Target, a phage tail terminator-like protein from Paracoccus: MKPSDIQSAIGRRLAMMPVALPIITPNDTASPFPAPPYLILQPRSRADIDPTMAGSAGYSEGSTIVTVVVALNTRTIAADDLAAEVKARFPKAAHLDGVTVRGSSVLSGYPDTVSWRVPVVIDWIA

Starting design, a 76-residue minibinder: SEEEFEKLIKEFKKYLKKFKKLTPKDLGAKAIESYEERLEFIIELYEEDPEQALNEARFDIRELKMQVENLLKEQQ

In silico complex, binder last:
């Protein structure tokens, strides 16, 4: 699968969150950044695997990051709750249009100049 | 095109350098690390999906410009 196909499959699953938040992808570069809270969907890593076994097709594995962006004055519990809802969309072994989720993790939050950010890493195989 | 991508990578590095210089070290350390990892990934991505790599770079540059602008405002 192409990187853009993997991004689209993950994006469609992310859009199923019960809380409606804007989802920003790099393909929306013309759009202004929304007011927090919002989500950024970006690829993080990729490797193409050429299996050593005869008859096995090659596959890709990697990770995608969903960054929960909230205003700096937001309580960290609220940001962590949004990140947990993101993680809940990507349970181990979920099948997303040819992408299989290996797992997902909420990482430590951090500030930037205008926001508090909580990363959710989604590990996949395709 | 490769020429456009080289321009974007140069611009990415330029704004990342500005961000690193302007941001307080303890405040910005994880954000800097995130942008550095993104830069390395985007360079590798260009070989697999050039159009996506251009879009990823444009997005990060736009965000870095906003970060730098905010930091410059705070120093007034």
């Amino acid at each position: 699968m192409k990187p853009s196909d993997i991004q689209s499959a993950i994006g469609r699953r992310l859009a199923m969150m019960p809380v409606a938040l804007p989802i920003i992808t790099p393909n929306d570069t013309a759009s202004p950044f929304p007011a927090p809270p919002y989500l950024i969907l970006q690829p993080r890593s990729r490797a193409d695997i050429d299996p050593t076994m005869a008859g096995s097709a090659g596959y890709s594995e990697g990770s995608t990051i969903v960054t929960v962006v909230v205003a700096l004055n937001t309580r960290t519990i609220a940001a962590d709750d949004l990140a947990a809802e993101v993680k809940a969309r990507f349970p181990k072994a979920a099948h997303l249009d040819g992408v299989t989720v290996r797992g997902s993790s909420v990482l430590s939050g951090y500030p930037d100049t205008v926001s508090w950010r909580v990363p959710v890493v989604i590990d996949w195989i395709a | 095109s490769e020429e456009e991508f080289e321009k974007l990578i140069k611009e990415f590095k330029k704004y990342l350098k500005k961000f690193k210089k302007l941001t307080p070290k303890d405040l910005g350390a994880k954000a800097i690390e995130s942008y550095e990892e993104r830069l390395e990934f985007i360079i590798e991505l260009y070989e697999e999906d050039p159009e996506q790599a251009l879009n990823e770079a444009r997005f990060d540059i736009r965000e870095l410009k906003m970060q730098v602008e905010n930091l410059l405002k705070e120093q007034q």

The site comprised a strand surface around the target's Gln42 and Pro43, the loops from Ile24 to Phe33 and from Tyr110 to Val114, and a helical edge at Pro3. The binder met it mainly with helices 2 and 3. All structures and outcomes here were computed, with each substitution's effect inferred from a predicted interface and nothing measured. Each trial was compared with the best design so far, called the reference.

In trial 1, swapping in Leu27Val was predicted to leave an equally good binder. Leucine at this helix 2 position only grazed the target's Pro111, and the shorter valine did likewise, so there was probably little to lose. The starting design remained the reference.

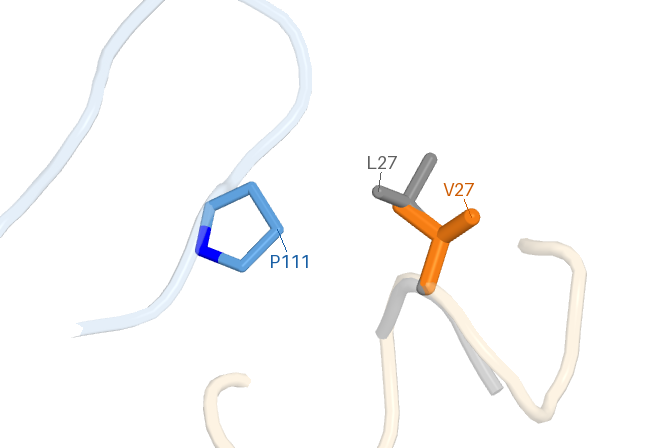
Leu27Val beside the target's Pro111, with the old side chain in gray, the new one in orange and target residues in blue. The close-ups each come from a single predicted structure, whose polar contacts are dashed; the text goes by what most predictions agree on, which may be fewer bonds.

In trial 2, Glu56Lys was strongly beneficial for predicted binding. Both side chains reached from helix 3 to the target's Pro26 and Pro43. Elsewhere the binder's Gln52 picked up the target's Pro3 and its Phe59 picked up Thr25, while its Arg38 left the target's Gln42 and Pro43 and neared the like-charged Arg117. These shifts did not clearly explain so large a gain. Possibly a carboxylate was costly to shield from water against proline rings, which cannot donate hydrogen bonds. Lys56 was carried forward.

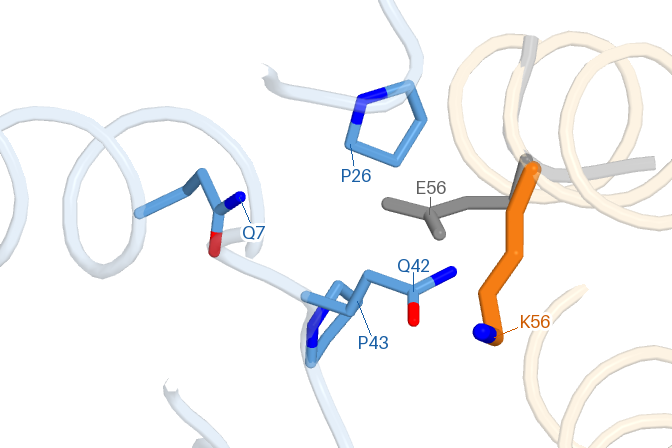
Glu56Lys with the target's Pro26, Gln42 and Pro43.

In trial 3, the Leu45Asp variant showed a large loss of predicted affinity. The helix 2 leucine had rested against the target's Pro3, whereas aspartate found no lasting partner. The binder's Gln52 also moved from Pro3 to the target's Pro43, and its Lys56 lost Pro26. A short, charged side chain seemed a poor cover for this nonpolar spot, and it was dropped.

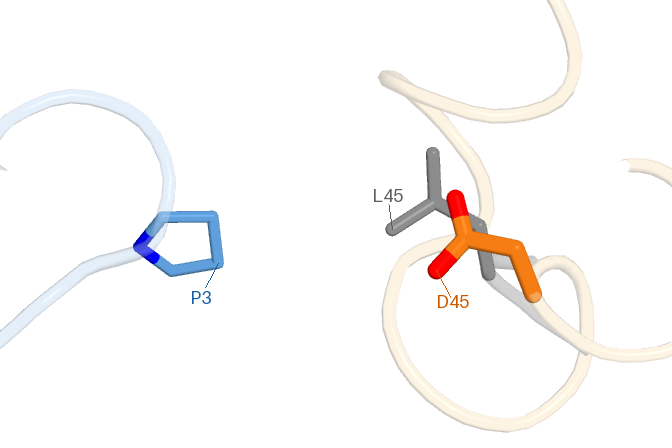
Leu45Asp beside the target's Pro3.

In trial 4, Glu37Ser with Asn70Arg made the modelled binder stick far less tightly. On helix 2, serine gave up glutamate's faint contact with the target's Arg44. On helix 3, arginine lay against the target's Thr113 and Val114 but lacked asparagine's hydrogen bond to Thr113. Either the lost charge pairing or the lost bond could have mattered, and neither substitution was kept.

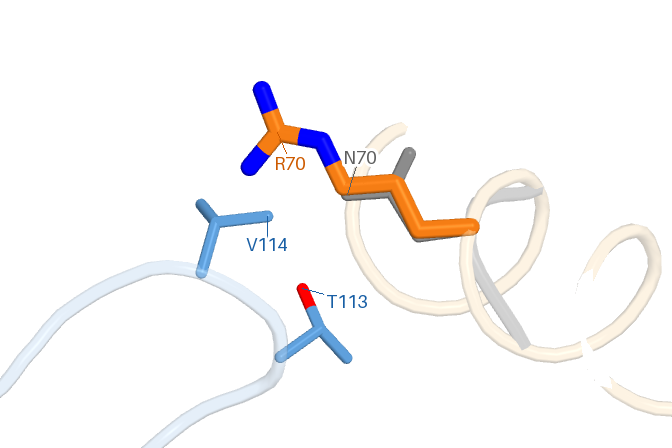
Asn70Arg with the target's Thr113 and Val114.

In trial 5, the predicted binding call for Lys56Asn was no change. Asparagine kept the contacts with the target's Pro26 and Pro43, and the binder's Arg38 returned to the target's Gln42 and Pro43. Since a neutral amide served as well as lysine, the earlier gain probably came more from removing glutamate than from adding positive charge. The reference kept Lys56.

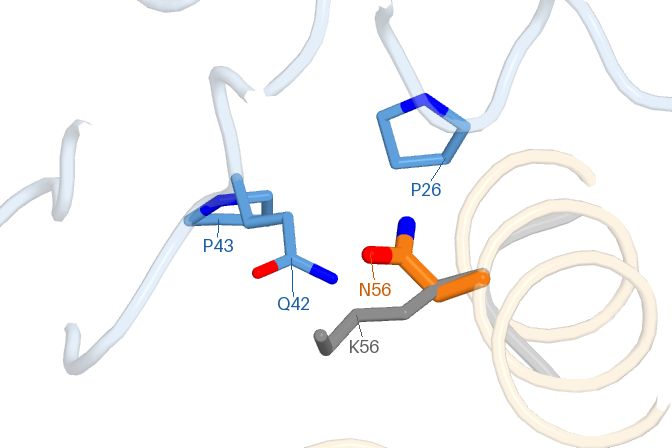
Lys56Asn with the target's Pro26, Gln42 and Pro43.

In trial 6, with Phe41Trp and Asp49Ile, the binder was predicted to bind about as tightly as before. Phenylalanine on helix 2 had spanned the target's Pro43, Arg44 and Ser45; tryptophan held only Arg44. Isoleucine, in the loop after that helix, kept aspartate's contact with the target's Pro3 and added Arg46. The binder's Leu45 reached Pro43 and its Ser34 bonded to the target's Tyr110, while its Lys56 left both its prolines. Gains and losses may have cancelled, and the reference stood.

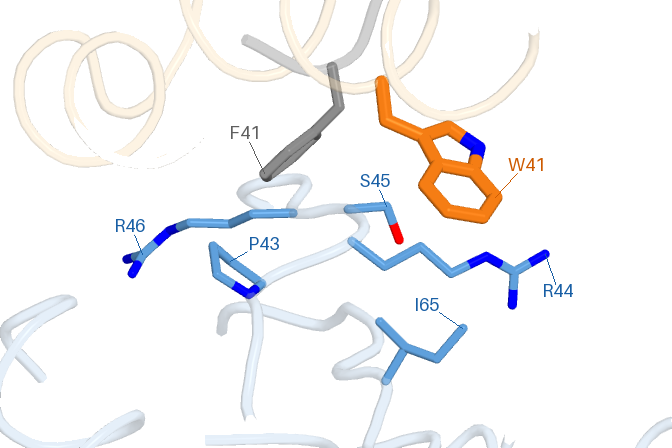
Phe41Trp with the target's Pro43, Arg44, Ser45 and Arg46.

In trial 7, swapping in Gln67Asn was predicted to give a stronger binder. Late in helix 3, glutamine had hydrogen-bonded to the target's Asp112 and to both the side chain and backbone of Thr113. Asparagine stayed against both residues and kept the Thr113 bonds, though not the one to Asp112. The contacts alone did not explain the gain, but a shorter amide has less freedom to lose on binding and may have fitted the loop better. Asn67 entered the reference.

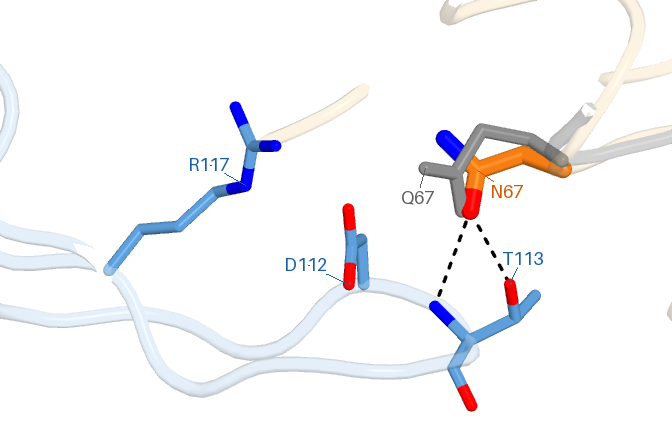
Gln67Asn with the target's Asp112, Thr113 and Arg117.

In trial 8, Asn55Phe was very harmful to predicted binding. The helix 3 asparagine had sat against the target's Pro26 and hydrogen-bonded to Asn27. The variant could not be placed reliably on the target, so its contacts were unknown. A bulky ring could not have made that bond and may have crowded the loop. Asn55 was retained.

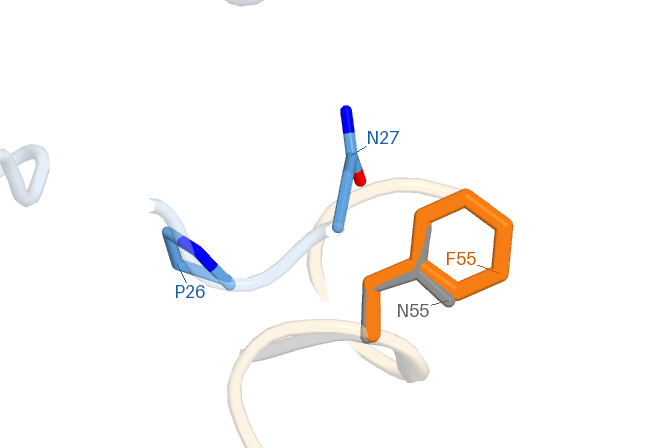
Asn55Phe, laid onto the earlier design's pose, with the target's Pro26 and Asn27.

In trial 9, the variant carrying Gly28Phe and Lys30Gly showed a gain in predicted affinity. On helix 2, Gly28 had made no persistent contact, whereas phenylalanine lay across the target's Pro111, Asp112 and Thr113. Glycine at position 30 gave up most of lysine's contact with the target's Tyr110. Hydrogen bonds also formed from the binder's Ser34 to Tyr110 and from its Asn67 to Asp112. The ring's cover of the loop was a plausible cause, but the substitutions were not tested separately. Both were carried forward.

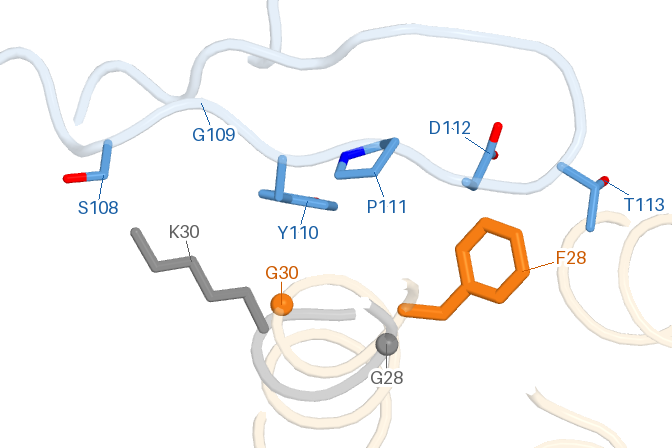
Gly28Phe and Lys30Gly along the target's Ser108 to Thr113.

In trial 10, Ser34His with Asn70His made the binder stick far less tightly in the prediction. Histidine at position 34, on helix 2, leaned on the target's Tyr110 without serine's hydrogen bond. Histidine at 70, like arginine before it, touched the target's Thr113 and Val114 without asparagine's bond. The binder's Asp49 also lost the target's Pro3. Trading small hydrogen-bonding groups for bulk appeared costly, though this trial could not divide the blame. Neither was kept.

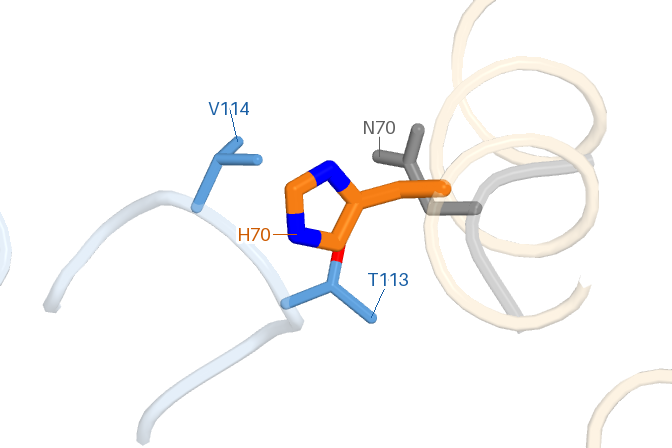
Asn70His with the target's Thr113 and Val114.

In trial 11, the computed binding call for Lys56Thr was a loss. Threonine only skimmed the target's Pro26 and Pro43, which lysine and asparagine had both met more fully. Being uncharged was apparently not enough; a short, β-branched side chain may have lacked reach, and it also suits a helix poorly. Lys56 stayed.

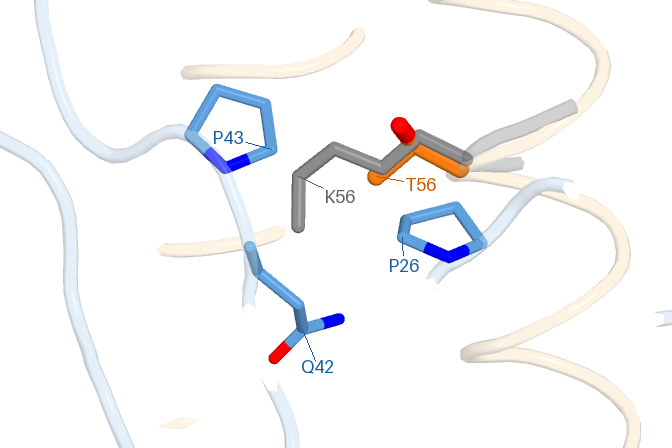
Lys56Thr with the target's Pro26, Gln42 and Pro43.

In trial 12, with Ser34His alone, the binder was predicted to bind less tightly. The hydrogen bond to the target's Tyr110 again became simple contact, and the binder's Asp49 and Asn55 slipped off the target's Pro3 and Pro26, respectively. The larger ring may have nudged the binder out of position. The loss was smaller than in trial 10, suggesting that Asn70His had added a cost of its own there. Ser34 was retained.

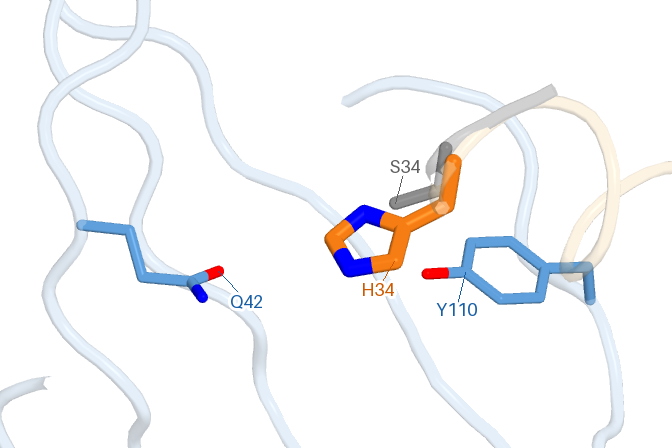
Ser34His with the target's Gln42 and Tyr110.

In trial 13, swapping in Ser34His and Gln52Glu was predicted to leave a weaker binder. Histidine behaved as it had alone. On helix 3, Gln52 had brushed the target's Ser4 and Asn27, and glutamate brushed only Asn27. The loss resembled that of trial 12, so the new charge at this marginal position probably mattered little. The reference was unchanged.

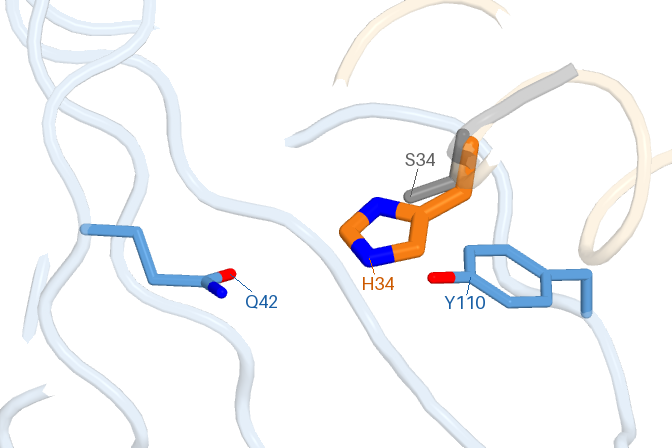
Ser34His, from the variant also carrying Gln52Glu, with the target's Gln42 and Tyr110.

In trial 14, Glu48Leu was inconsequential for predicted binding. At the end of helix 2, the binder's glutamate had sat near the target's like-charged Asp48. Leucine removed that pairing and settled against the target's Arg46. The repulsion may have been weak to begin with, perhaps screened by water. Glu48 remained.

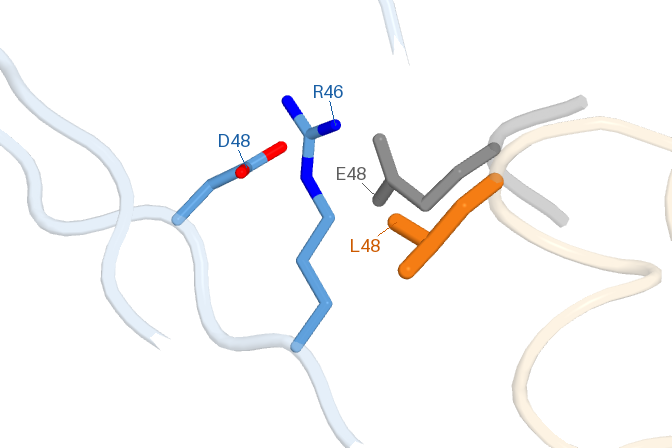
Glu48Leu with the target's Arg46 and Asp48.

In trial 15, the Phe41His variant matched the reference in predicted affinity. Like tryptophan, histidine kept the target's Arg44 but lost Pro43 and Ser45, and the binder's Leu45 again took up Pro43. The binder's Arg38 also gained a hydrogen bond to the target's Tyr110. Position 41 seemed to accept rings of different size and polarity, perhaps because its neighbours compensated. Phe41 stayed.

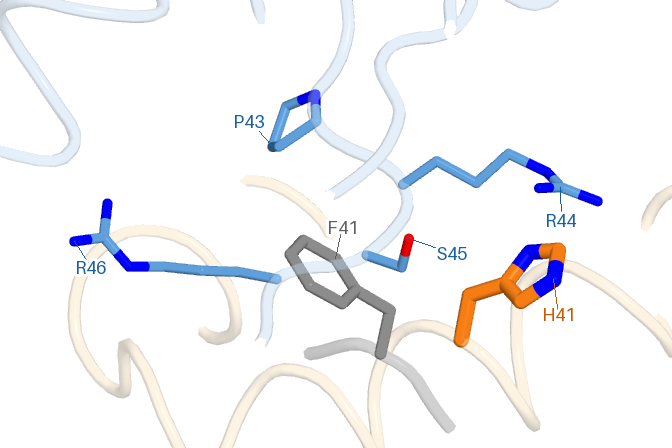
Phe41His with the target's Pro43, Arg44, Ser45 and Arg46.

In trial 16, Glu3Lys with Lys56Asn left the modelled binder sticking just as before. Position 3, on the binder's helix 1, had no stable contact with the target in either form. Asparagine again met the target's Pro26 and Pro43, in agreement with trial 5. Neither substitution was adopted.

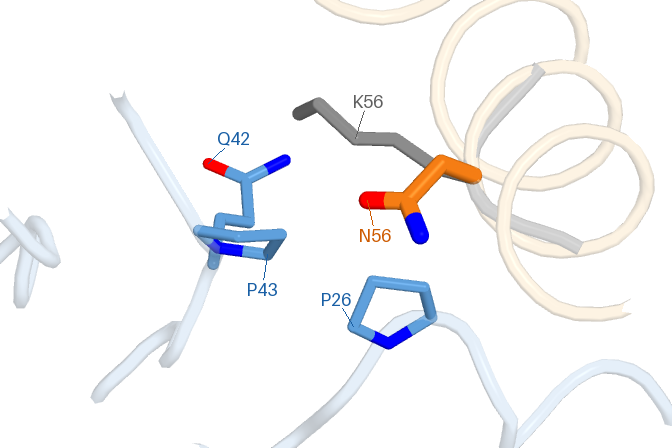
Lys56Asn, from the variant also carrying Glu3Lys, with the target's Pro26, Gln42 and Pro43.

In trial 17, the predicted binding call for Glu63Pro was a large loss. In the middle of helix 3, glutamate had lain against the target's Phe33 and formed a salt bridge with Arg117. No trustworthy arrangement of the complex emerged with proline. It removed the charge and, lacking a backbone NH, could have bent the helix; the two effects could not be separated. Glu63 was retained.

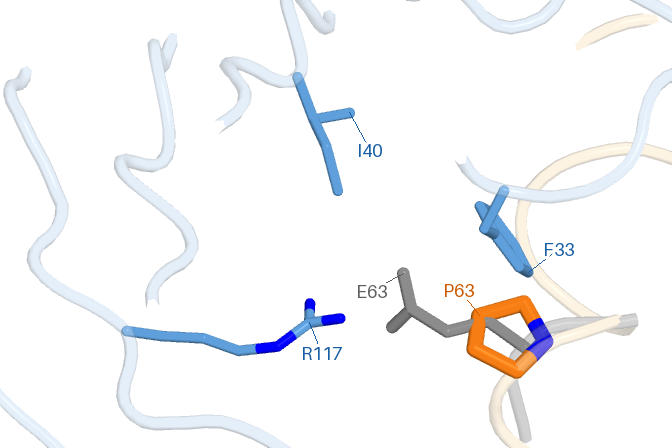
Glu63Pro, laid onto the earlier design's pose, with the target's Phe33, Ile40 and Arg117.

The best design overall was the reference from trial 9, carrying Gly28Phe, Lys30Gly, Glu56Lys and Gln67Asn. Its interface was confidently modelled, and it was predicted to bind far better than the start.

Final design: SEEEFEKLIKEFKKYLKKFKKLTPKDLFAGAIESYEERLEFIIELYEEDPEQALNKARFDIRELKMNVENLLKEQQ

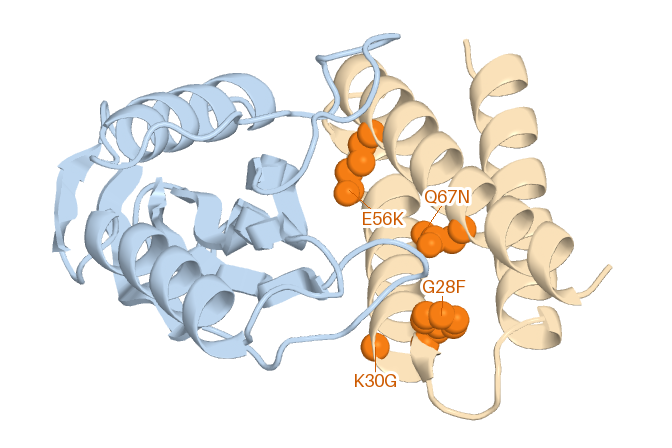
The whole final complex, with the target in pale blue, the binder in pale orange and the side chains that differ from the start as orange spheres.

Against this target, the predictions favored small polar side chains at the loops: the binder's Ser34 at the target's Tyr110, Asn67 and Asn70 at Thr113, and Asn55 at Asn27. They favored nonpolar cover from the binder's Leu45 over the target's Pro3 and, tested only together with Gly30, from Phe28 over Pro111 to Thr113. Position 56 did best with lysine or asparagine against the target's Pro26 and Pro43. The binder's Glu63 supplied an acid for the target's Arg117, although only proline was tried in its place. The binder's Phe59, set among the target's Ile24, Pro26, Phe33 and Ile40, and its Asp60, bonded to Gln42, looked central but were never varied.

The predictions disfavored acids facing the target's prolines from binder positions 45 and 56, threonine at 56, bulky replacements at 34, 55 and probably 70, and proline within helix 3. Positions 27, 41 and 48 tolerated the substitutions tried, with no predicted gain.